# Side-chain replacements in a minibinder against a Pseudomonas chemotaxis protein

The target is a methyl-accepting chemotaxis protein from Pseudomonas.

Target sequence: MYAQAQDSLGEVEQQQVQLSQIATAATQLAATAQSVAQSCEEAAVDAVQTREIAMQSSQRSSRTSASMHQLGERLGDASVTLKQLREQAQQINRIVDVIKGIAEQTNLLALNAAIEAARAGDQGRGFAVVADEVRSLSQRTQESTKEIGQTVGDLQTVVSQAVALMEEANRQAEGDVGSVVAMGGDLENIAEAVQRVSDRLAQIATAAEQQAATADEVSGNIQQIDQAASQLLSGAQSVSAAAEQMQRGSEGLQRNTGRFQLS

Starting minibinder: RKTNTTTTRKTRRQIRQQQSNRNERSLRMVERHASRARTTDNPSIRAELRRIMRSRVRRMTDPEVRREMERILAAL

Folding the sequences together gives this model.
């Protein structure tokens, strides 16, 4: 009887140690659940901001695409203007060829005049000076037209290079439009993915709420078990006291019956 | 014995104190969100902070703390 009561007291004491450990764990679970909920709240605000940044970037992408289309039109207009310049350079080149022909004919006329002036002897001296001067002028004209022709040729080369650059820039702009449009689509996909992240954060926050509720339930159950343990402890102490009282009563009976000597 | 009585009282005090600490922490979070909602010029972030604060009000079981949270939210 006494030994069984002592074993019960030891078991209740061990249970109360376990209850304290479980209470600590429940408190930690509730704190962890609130920490998770806090993290979800902070992440949800970040997700809203990220989604708005993605949508704003998508709108900038659309405006960039429109600006690049407008750039392509301006490049096309520049190419048309350069092609017109090329046509004007060709026309100048044809005019230079005509002036060259005039200078060649003038040179021959002056040569013939110089020959006739020489044949006239002293009577032709004034005409000879003029003829030589006209010949010198036509040769200088031929050299000037050659220089103009070379300059116009160089101009045509530069204009052709500029046209090629404009056409390459236009192709680059068209490629960049494609890249910018794809980027806009990617940004919309990011906004959608971030919205899904926000939805999952709500689910995690709900699970954290359930964890906190479960931790509170465990705490309440621990309180009930603690109360039952206190009643068991009190009961074990009463049994111990009753056993001691029965022991003293039994010893008293043995002394009294031994006094009377039974047979 | 003193060990049995002290452990039981300590466990009950720990549970009560931790519940009070959680309520105080939750109130401080609502105050933090309200401060952020007053300083932001982004209406979508303000709306999300309001939603978060309303969720904490709904979950608060201590009526005195809940009333304080509701006052903070209404001031926005």
């Amino acid at each position: 009887m006494y030994a069984q009561a002592q074993d019960s007291l030891g078991e209740v004491e061990q249970q109360q140690v376990q209850l304290s450990q479980i209470a600590t764990a429940a408190t930690q679970l509730a704190a962890t659940a609130q920490s998770v909920a806090q993290s979800c709240e902070e992440a949800a605000v970040d997700a809203v901001q990220t989604r708005e940044i993605a949508m704003q970037s998508s709108q900038r992408s659309s405006r960039t695409s429109a600006s690049m289309h407008q750039l392509g039109e301006r490049l096309g207009d520049a190419s048309v203007t350069l092609k017109q310049l090329r046509e004007q350079a060709q026309q100048i080149n044809r005019i230079v060829d005509v002036i060259k022909g005039i200078a060649e004919q003038t040179n021959l006329l002056a040569l013939n005049a110089a020959i006739e002036a020489a044949r006239a002897g002293d009577q032709g001296r004034g005409f000879a000076v003029v003829a030589d001067e006209v010949r010198s002028l036509s040769q200088r004209t031929q050299e000037s037209t050659k220089e103009i022709g070379q300059t116009v040729g160089d101009l045509q080369t530069v204009v052709s290079q500029a046209v090629a650059l404009m056409e390459e820039a236009n192709r680059q702009a068209e490629g960049d439009v494609g890249s910018v449009v794809a980027m806009g689509g990617d940004l919309e996909n990011i906004a959608e993915a971030v919205q899904r992240v926000s939805d999952r954060l709500a689910q995690i926050a709900t699970a954290a709420e359930q964890q906190a509720a479960t931790a509170d339930e465990v705490s309440g159950n621990i309180q009930q078990i603690d109360q039952a343990a206190s009643q068991l402890l009190s009961g074990a102490q009463s049994v111990s006291a009753a056993a001691e009282q029965m022991q003293r009563g039994s010893e008293g009976l043995q002394r009294n019956t031994g006094r009377f000597q039974l047979s | 014995r003193k060990t049995n009585t002290t452990t039981t009282r300590k466990t009950r005090r720990q549970i009560r104190q931790q519940q009070s600490n959680r309520n105080e922490r939750s109130l401080r979070m609502v105050e933090r969100h309200a401060s952020r909602a007053r300083t932001t010029d982004n209406p979508s972030i303000r709306a999300e902070l309001r939603r978060i604060m309303r969720s904490r009000v709904r979950r608060m079981t201590d009526p005195e703390v809940r009333r304080e949270m509701e006052r903070i939210l209404a001031a926005l």

All structures and binding outcomes here are computer predictions, not laboratory measurements.

## Trial 1: Q to V at position 19, S to A at 44, E to K at 48

These replacements in the binder's first two helices rank far worse than the start, and the variant cannot be docked reliably. Alanine cannot keep S44's hydrogen bond to target E52, and lysine reverses the charge beside target V45 and V48. Binder Q19 only grazed the target. No single cause can be separated out.

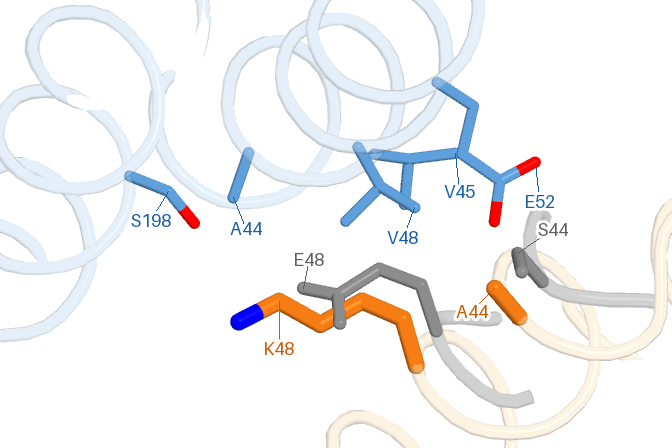
Binder E to K at position 48 and S to A at 44, near target V45, V48 and E52, with old side chains gray, new ones orange and target residues blue. In every panel, a dashed line is a polar contact in that particular model; the discussion ignores those that don't recur across predictions.

## Trial 2: R to A at position 1, I to V at 15, E to Q at 48

The variant ranks worse than the start. Binder V15 still meets target S219, and Q48 still meets target V45 and V48. Alanine, however, gives up R1's salt bridge to target E13, and binder R12 loses its bridge to target D226, suggesting a looser hold at the N-terminal end.

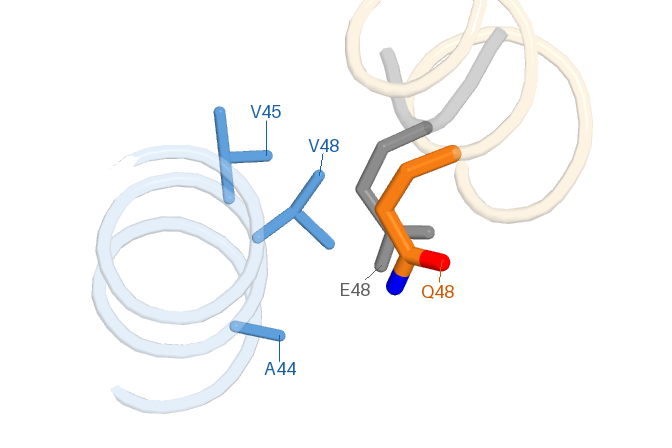
Binder E to Q at position 48, beside target A44, V45 and V48.

## Trial 3: R to T at position 25, S to R at 44, I to W at 45

This set ranks far worse, with no dependable placement on the target. Threonine may be too short for R25's hydrogen bond to target Q38. In the second helix, bulky side chains may crowd the spot where S44 bonded to target E52 and I45 lay against target V45 and Q49.

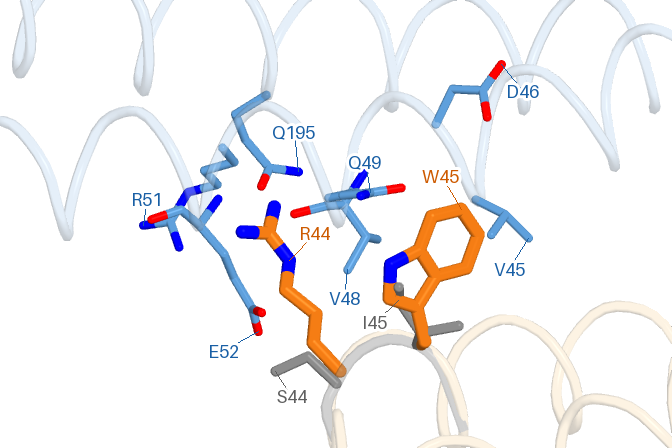
Binder I to W at position 45 and S to R at 44, laid onto the earlier pose near target V45, Q49 and E52.

## Trial 4: R to Q at position 22, M to F at 29, R to V at 59

The design ranks far worse, and its binding position is uncertain. Binder R22 formed a salt bridge with target D216, and R59 with target E209. Neutral replacements cannot form these, a plausible explanation, though phenylalanine also adds bulk beside target Q38. The starting design remains the current lead.

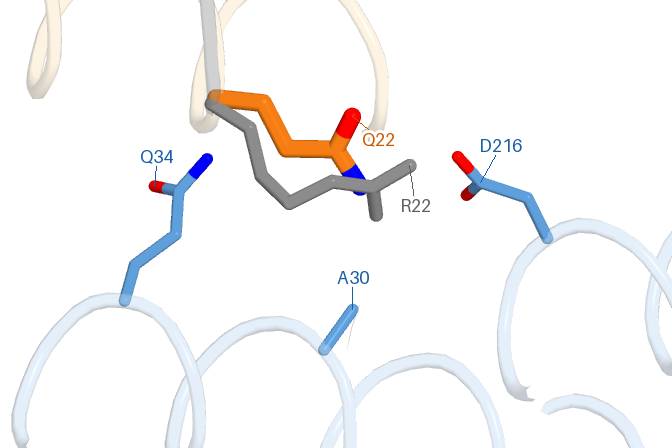
Binder R to Q at position 22, laid onto the earlier pose near target A30, Q34 and D216.

## Trial 5: T to S at position 8, T to I at 11

This first-helix pair ranks better and becomes the current lead. Binder T11 made only glancing contact, whereas isoleucine rests against target L19 and S20, probably burying more nonpolar surface. Serine at 8 keeps the hydrogen bond to target D226 but drops the one to target Q16. Neither replacement is tested alone.

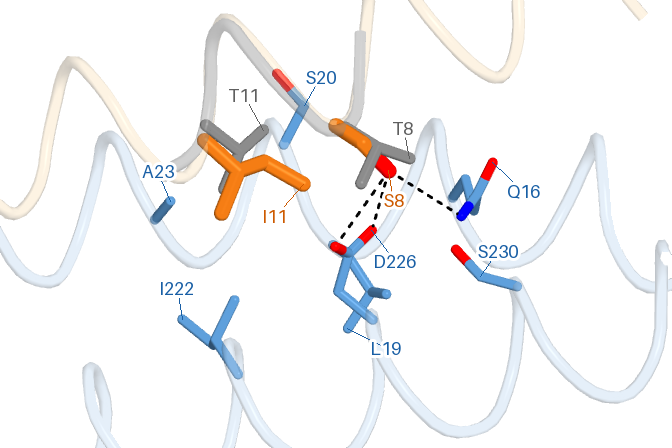
Binder T to S at position 8 and T to I at 11, near target Q16, L19, S20 and D226.

## Trial 6: N to H at position 4, Q to S at 18, H to Q at 33

Together these rank better, and all are carried forward. Histidine trades N4's hydrogen bond to target Q16 for packing against it, while still touching target L233. Serine at 18 stays against target T27 without the earlier hydrogen bond, and glutamine at 33 preserves the bond to target E41. Binder Q14 also settles against target T24. Closer fit may explain the gain, but the contacts are inconclusive.

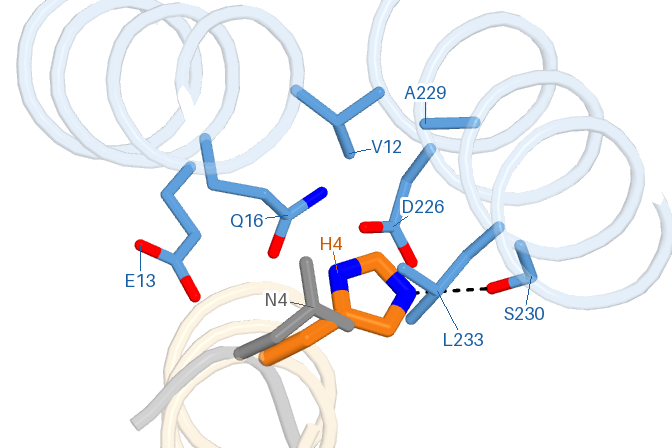
Binder N to H at position 4, near target Q16 and L233.

## Trial 7: R to N at position 12, R to P at 22, R to H at 59

The result ranks far worse than the current lead and has no trustworthy docked structure. Binder R12 was only lightly engaged, but R22 paired with target D216, and R59 with target E41 and E209. Losing that charge is probably costly, and proline may also kink the first helix.

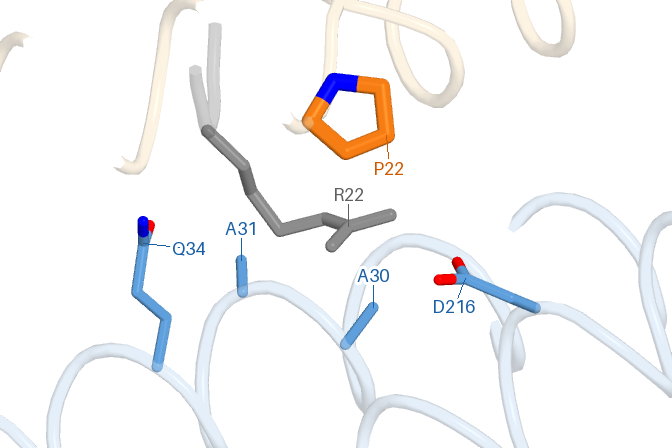
Binder R to P at position 22, laid onto the earlier pose near target A30, Q34 and D216.

## Trial 8: Q to N at position 14, S to A at 26, E to R at 48

These replacements rank worse. The shorter asparagine loses Q14's hydrogen bond and packing with target T24. Arginine at 48 only brushes target V45 and V48, where glutamate sat snugly, while position 26 is marginal before and after. Either lost contact could account for the decline.

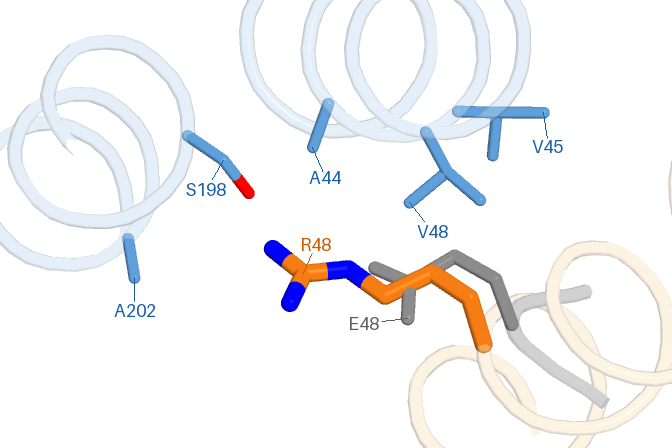
Binder E to R at position 48, near target V45, V48, S198 and A202.

## Trial 9: M to L at position 29, S to I at 44, L to I at 49

The ranking hardly moves, so the current lead stays. Binder L29 covers target Q38 and E42 as methionine did, and I49 keeps the contact with target V45. Isoleucine at 44 touches target E52 without a hydrogen bond, which suggests that bond is dispensable.

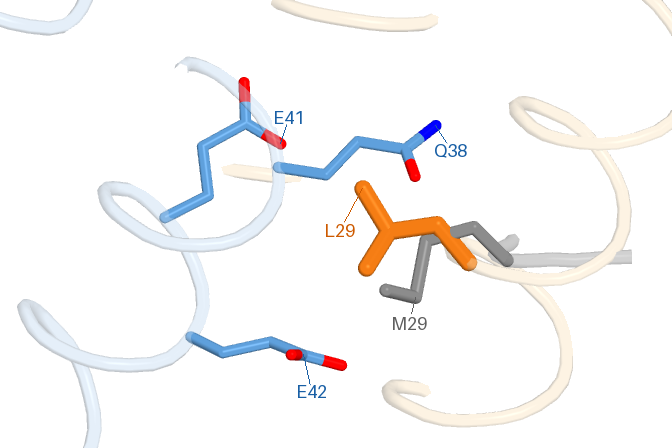
Binder M to L at position 29, near target Q38, E41 and E42.

## Trial 10: T to M at position 7, N to S at 42

This pair ranks about the same and is not kept. Methionine retains the contact with target Q16 and extends to target S20, with no evident benefit. In the binder's loop, serine takes over asparagine's hydrogen bond to target E52.

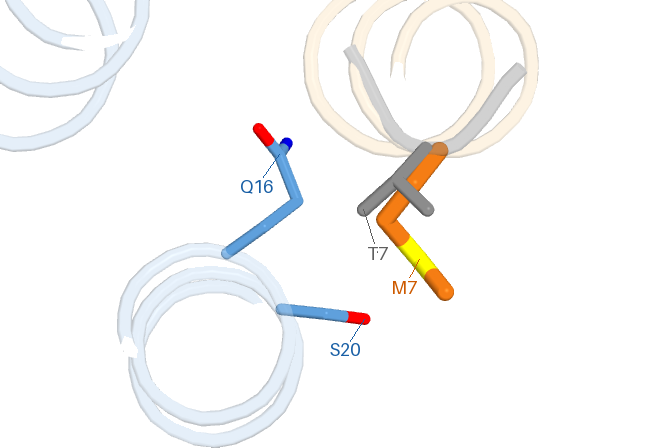
Binder T to M at position 7, beside target Q16 and S20.

## Trial 11: S to N at position 8, Q to N at 14, R to Y at 59

The combination ranks far worse. Tyrosine still lies against target E209 but cannot form R59's salt bridges to it and target E41. Binder N14 again loses target T24, and N8 hydrogen-bonds to target S230 instead of Q16 and D226. The repeated steep falls without R59 suggest its charge matters, although it never changes alone.

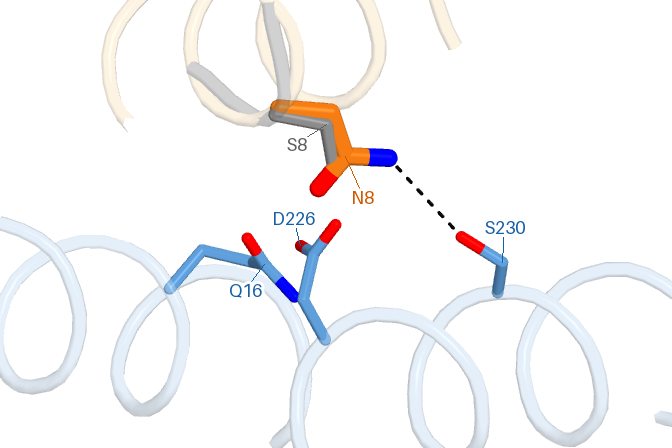
Binder S to N at position 8, near target Q16, D226 and S230.

## Trial 12: M to F at position 29, I to V at 45, R to A at 56

This variant ranks better and takes over as the current lead. Phenylalanine spreads across target Q38, E41 and E42, adding E41 to what methionine covered, and binder Q33 shifts its hydrogen bond from E41 to E42. Valine at 45 keeps only target Q49, and alanine surrenders R56's salt bridge to target E41.

The ring may compensate by covering the nonpolar stems of these polar side chains. Its presence here also suggests that trial 4 suffered mainly from the lost arginines.

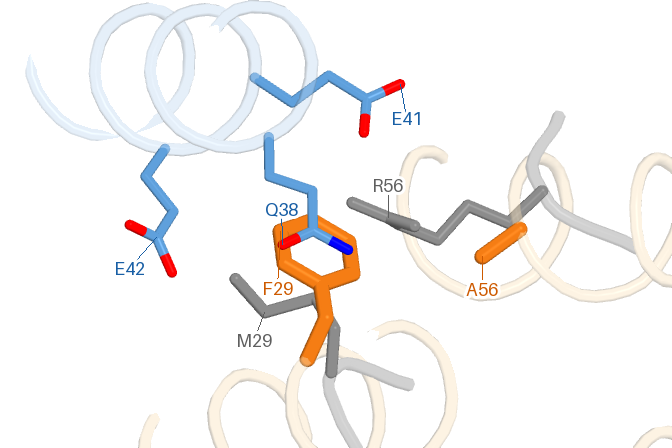
Binder M to F at position 29 and R to A at 56, near target Q38, E41 and E42.

## Trial 13: S to N at position 26, S to G at 44, L to I at 49

These rank level with the current lead and are set aside. Asparagine moves position 26's hydrogen bond from target Q34 to Q38, apparently an even exchange. Glycine forfeits the bond to target E52, and binder I49 still meets target V45.

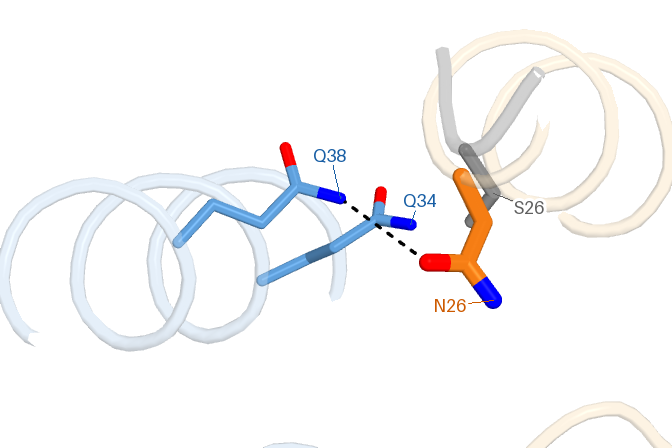
Binder S to N at position 26, beside target Q34 and Q38.

## Trial 14: S to N at position 26, S to G at 44, V to L at 65

The ranking is essentially unchanged, and the current lead stands. Binder N26 again bonds to target Q38, and G44 only skims target V48. Position 65, in the third helix, has no lasting target contact with either side chain.

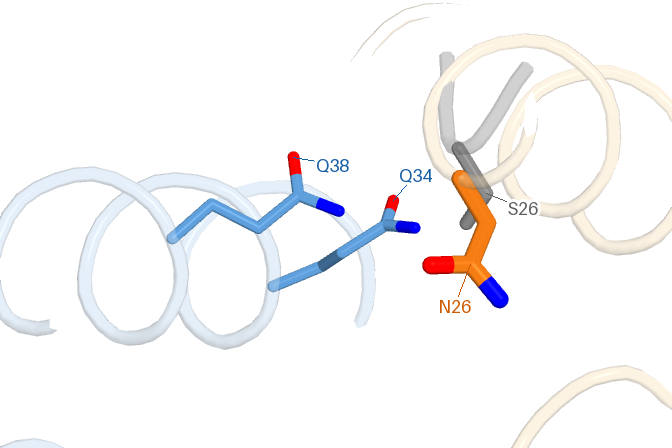
Binder S to N at position 26, with target Q34 and Q38.

## Trial 15: R to Q at position 25, S to N at 26, N to S at 42

This set ranks no better or worse and is not adopted. Binder Q25 and N26 hydrogen-bond to both target Q34 and Q38, where their predecessors reached only Q34, and S42 keeps the bond to target E52. Extra surface hydrogen bonds may gain little because they replace bonds to water.

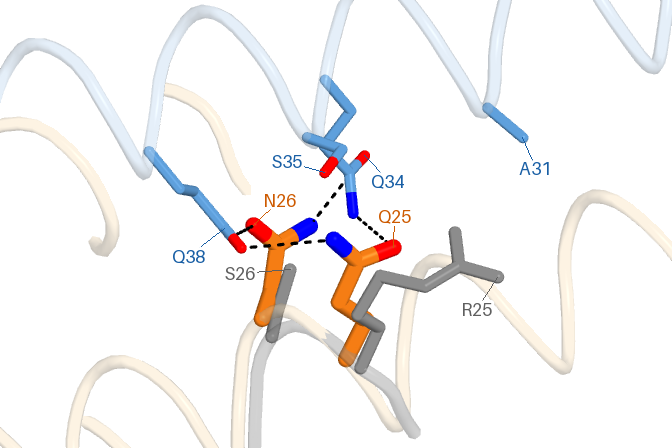
Binder R to Q at position 25 and S to N at 26, near target Q34 and Q38.

## Trial 16: K to N at position 10, R to I at 12, Q to F at 14

The variant ranks about even, leaving the current lead in place. Phenylalanine exchanges Q14's hydrogen bond to target T24 for packing across target A23, T24 and T27. That may offset isoleucine's loss of the R12 salt bridge to target D226. Binder position 10 loses only a faint contact with target S20.

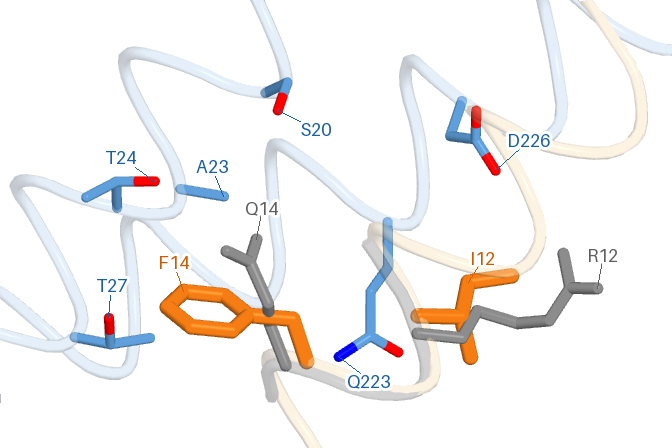
Binder Q to F at position 14 and R to I at 12, near target A23, T24, T27 and D226.

## Trial 17: L to I at position 49, V to L at 65

These conservative replacements rank about the same and are not kept. Isoleucine sits against target V45 as leucine did, and binder position 65 stays out of the interface.

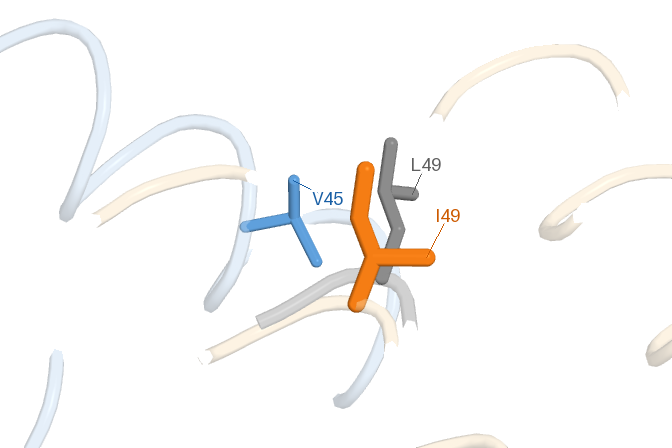
Binder L to I at position 49, beside target V45.

## The overall best design

The design from trial 12, which includes the replacements from trials 5 and 6, ranks far better than the start and has a confidently predicted interface.

Final sequence: RKTHTTTSRKIRRQIRQSQSNRNERSLRFVERQASRARTTDNPSVRAELRRIMRSAVRRMTDPEVRREMERILAAL

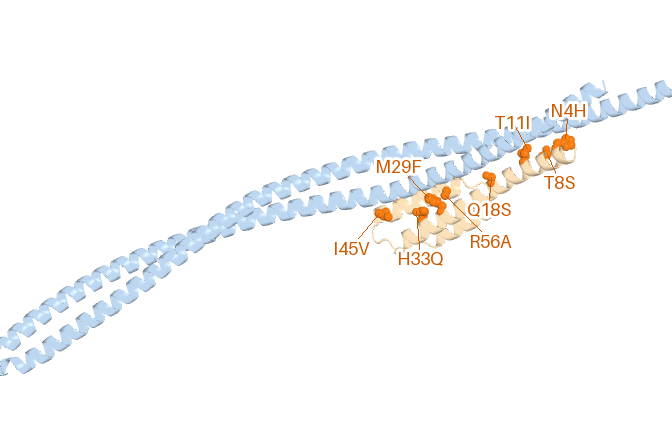
The final complex, with the target pale blue, the binder pale orange and side chains that differ from the start as orange spheres.

## What this target wants from a binder

The predictions favor a long first helix lying along the target's helices, with arginines at binder positions 22 and 59 facing target D216 and target E41 and E209. Every variant lacking either ranks far worse, though always alongside other replacements. Charge is not needed everywhere: variants without R12, R25 or R56 can hold level or improve.

The favored combinations place histidine at binder position 4 against target L233, isoleucine at 11 against target L19, and phenylalanine at 29 over target Q38, E41 and E42. They also put serine at 8 and 18 and glutamine at 33. Position 14 appears to need reach toward target T24, which glutamine and phenylalanine supply and asparagine lacks.

In the second helix, the predictions favor modest aliphatic side chains at 45 and 49 and glutamate at 48, around target V45, V48 and Q49. They argue against replacing that glutamate, combining bulky residues at 44 and 45, or putting proline at 22. Binder positions 26, 42 and 65 look tolerant, and extra hydrogen bonds to target Q38 bring no predicted gain.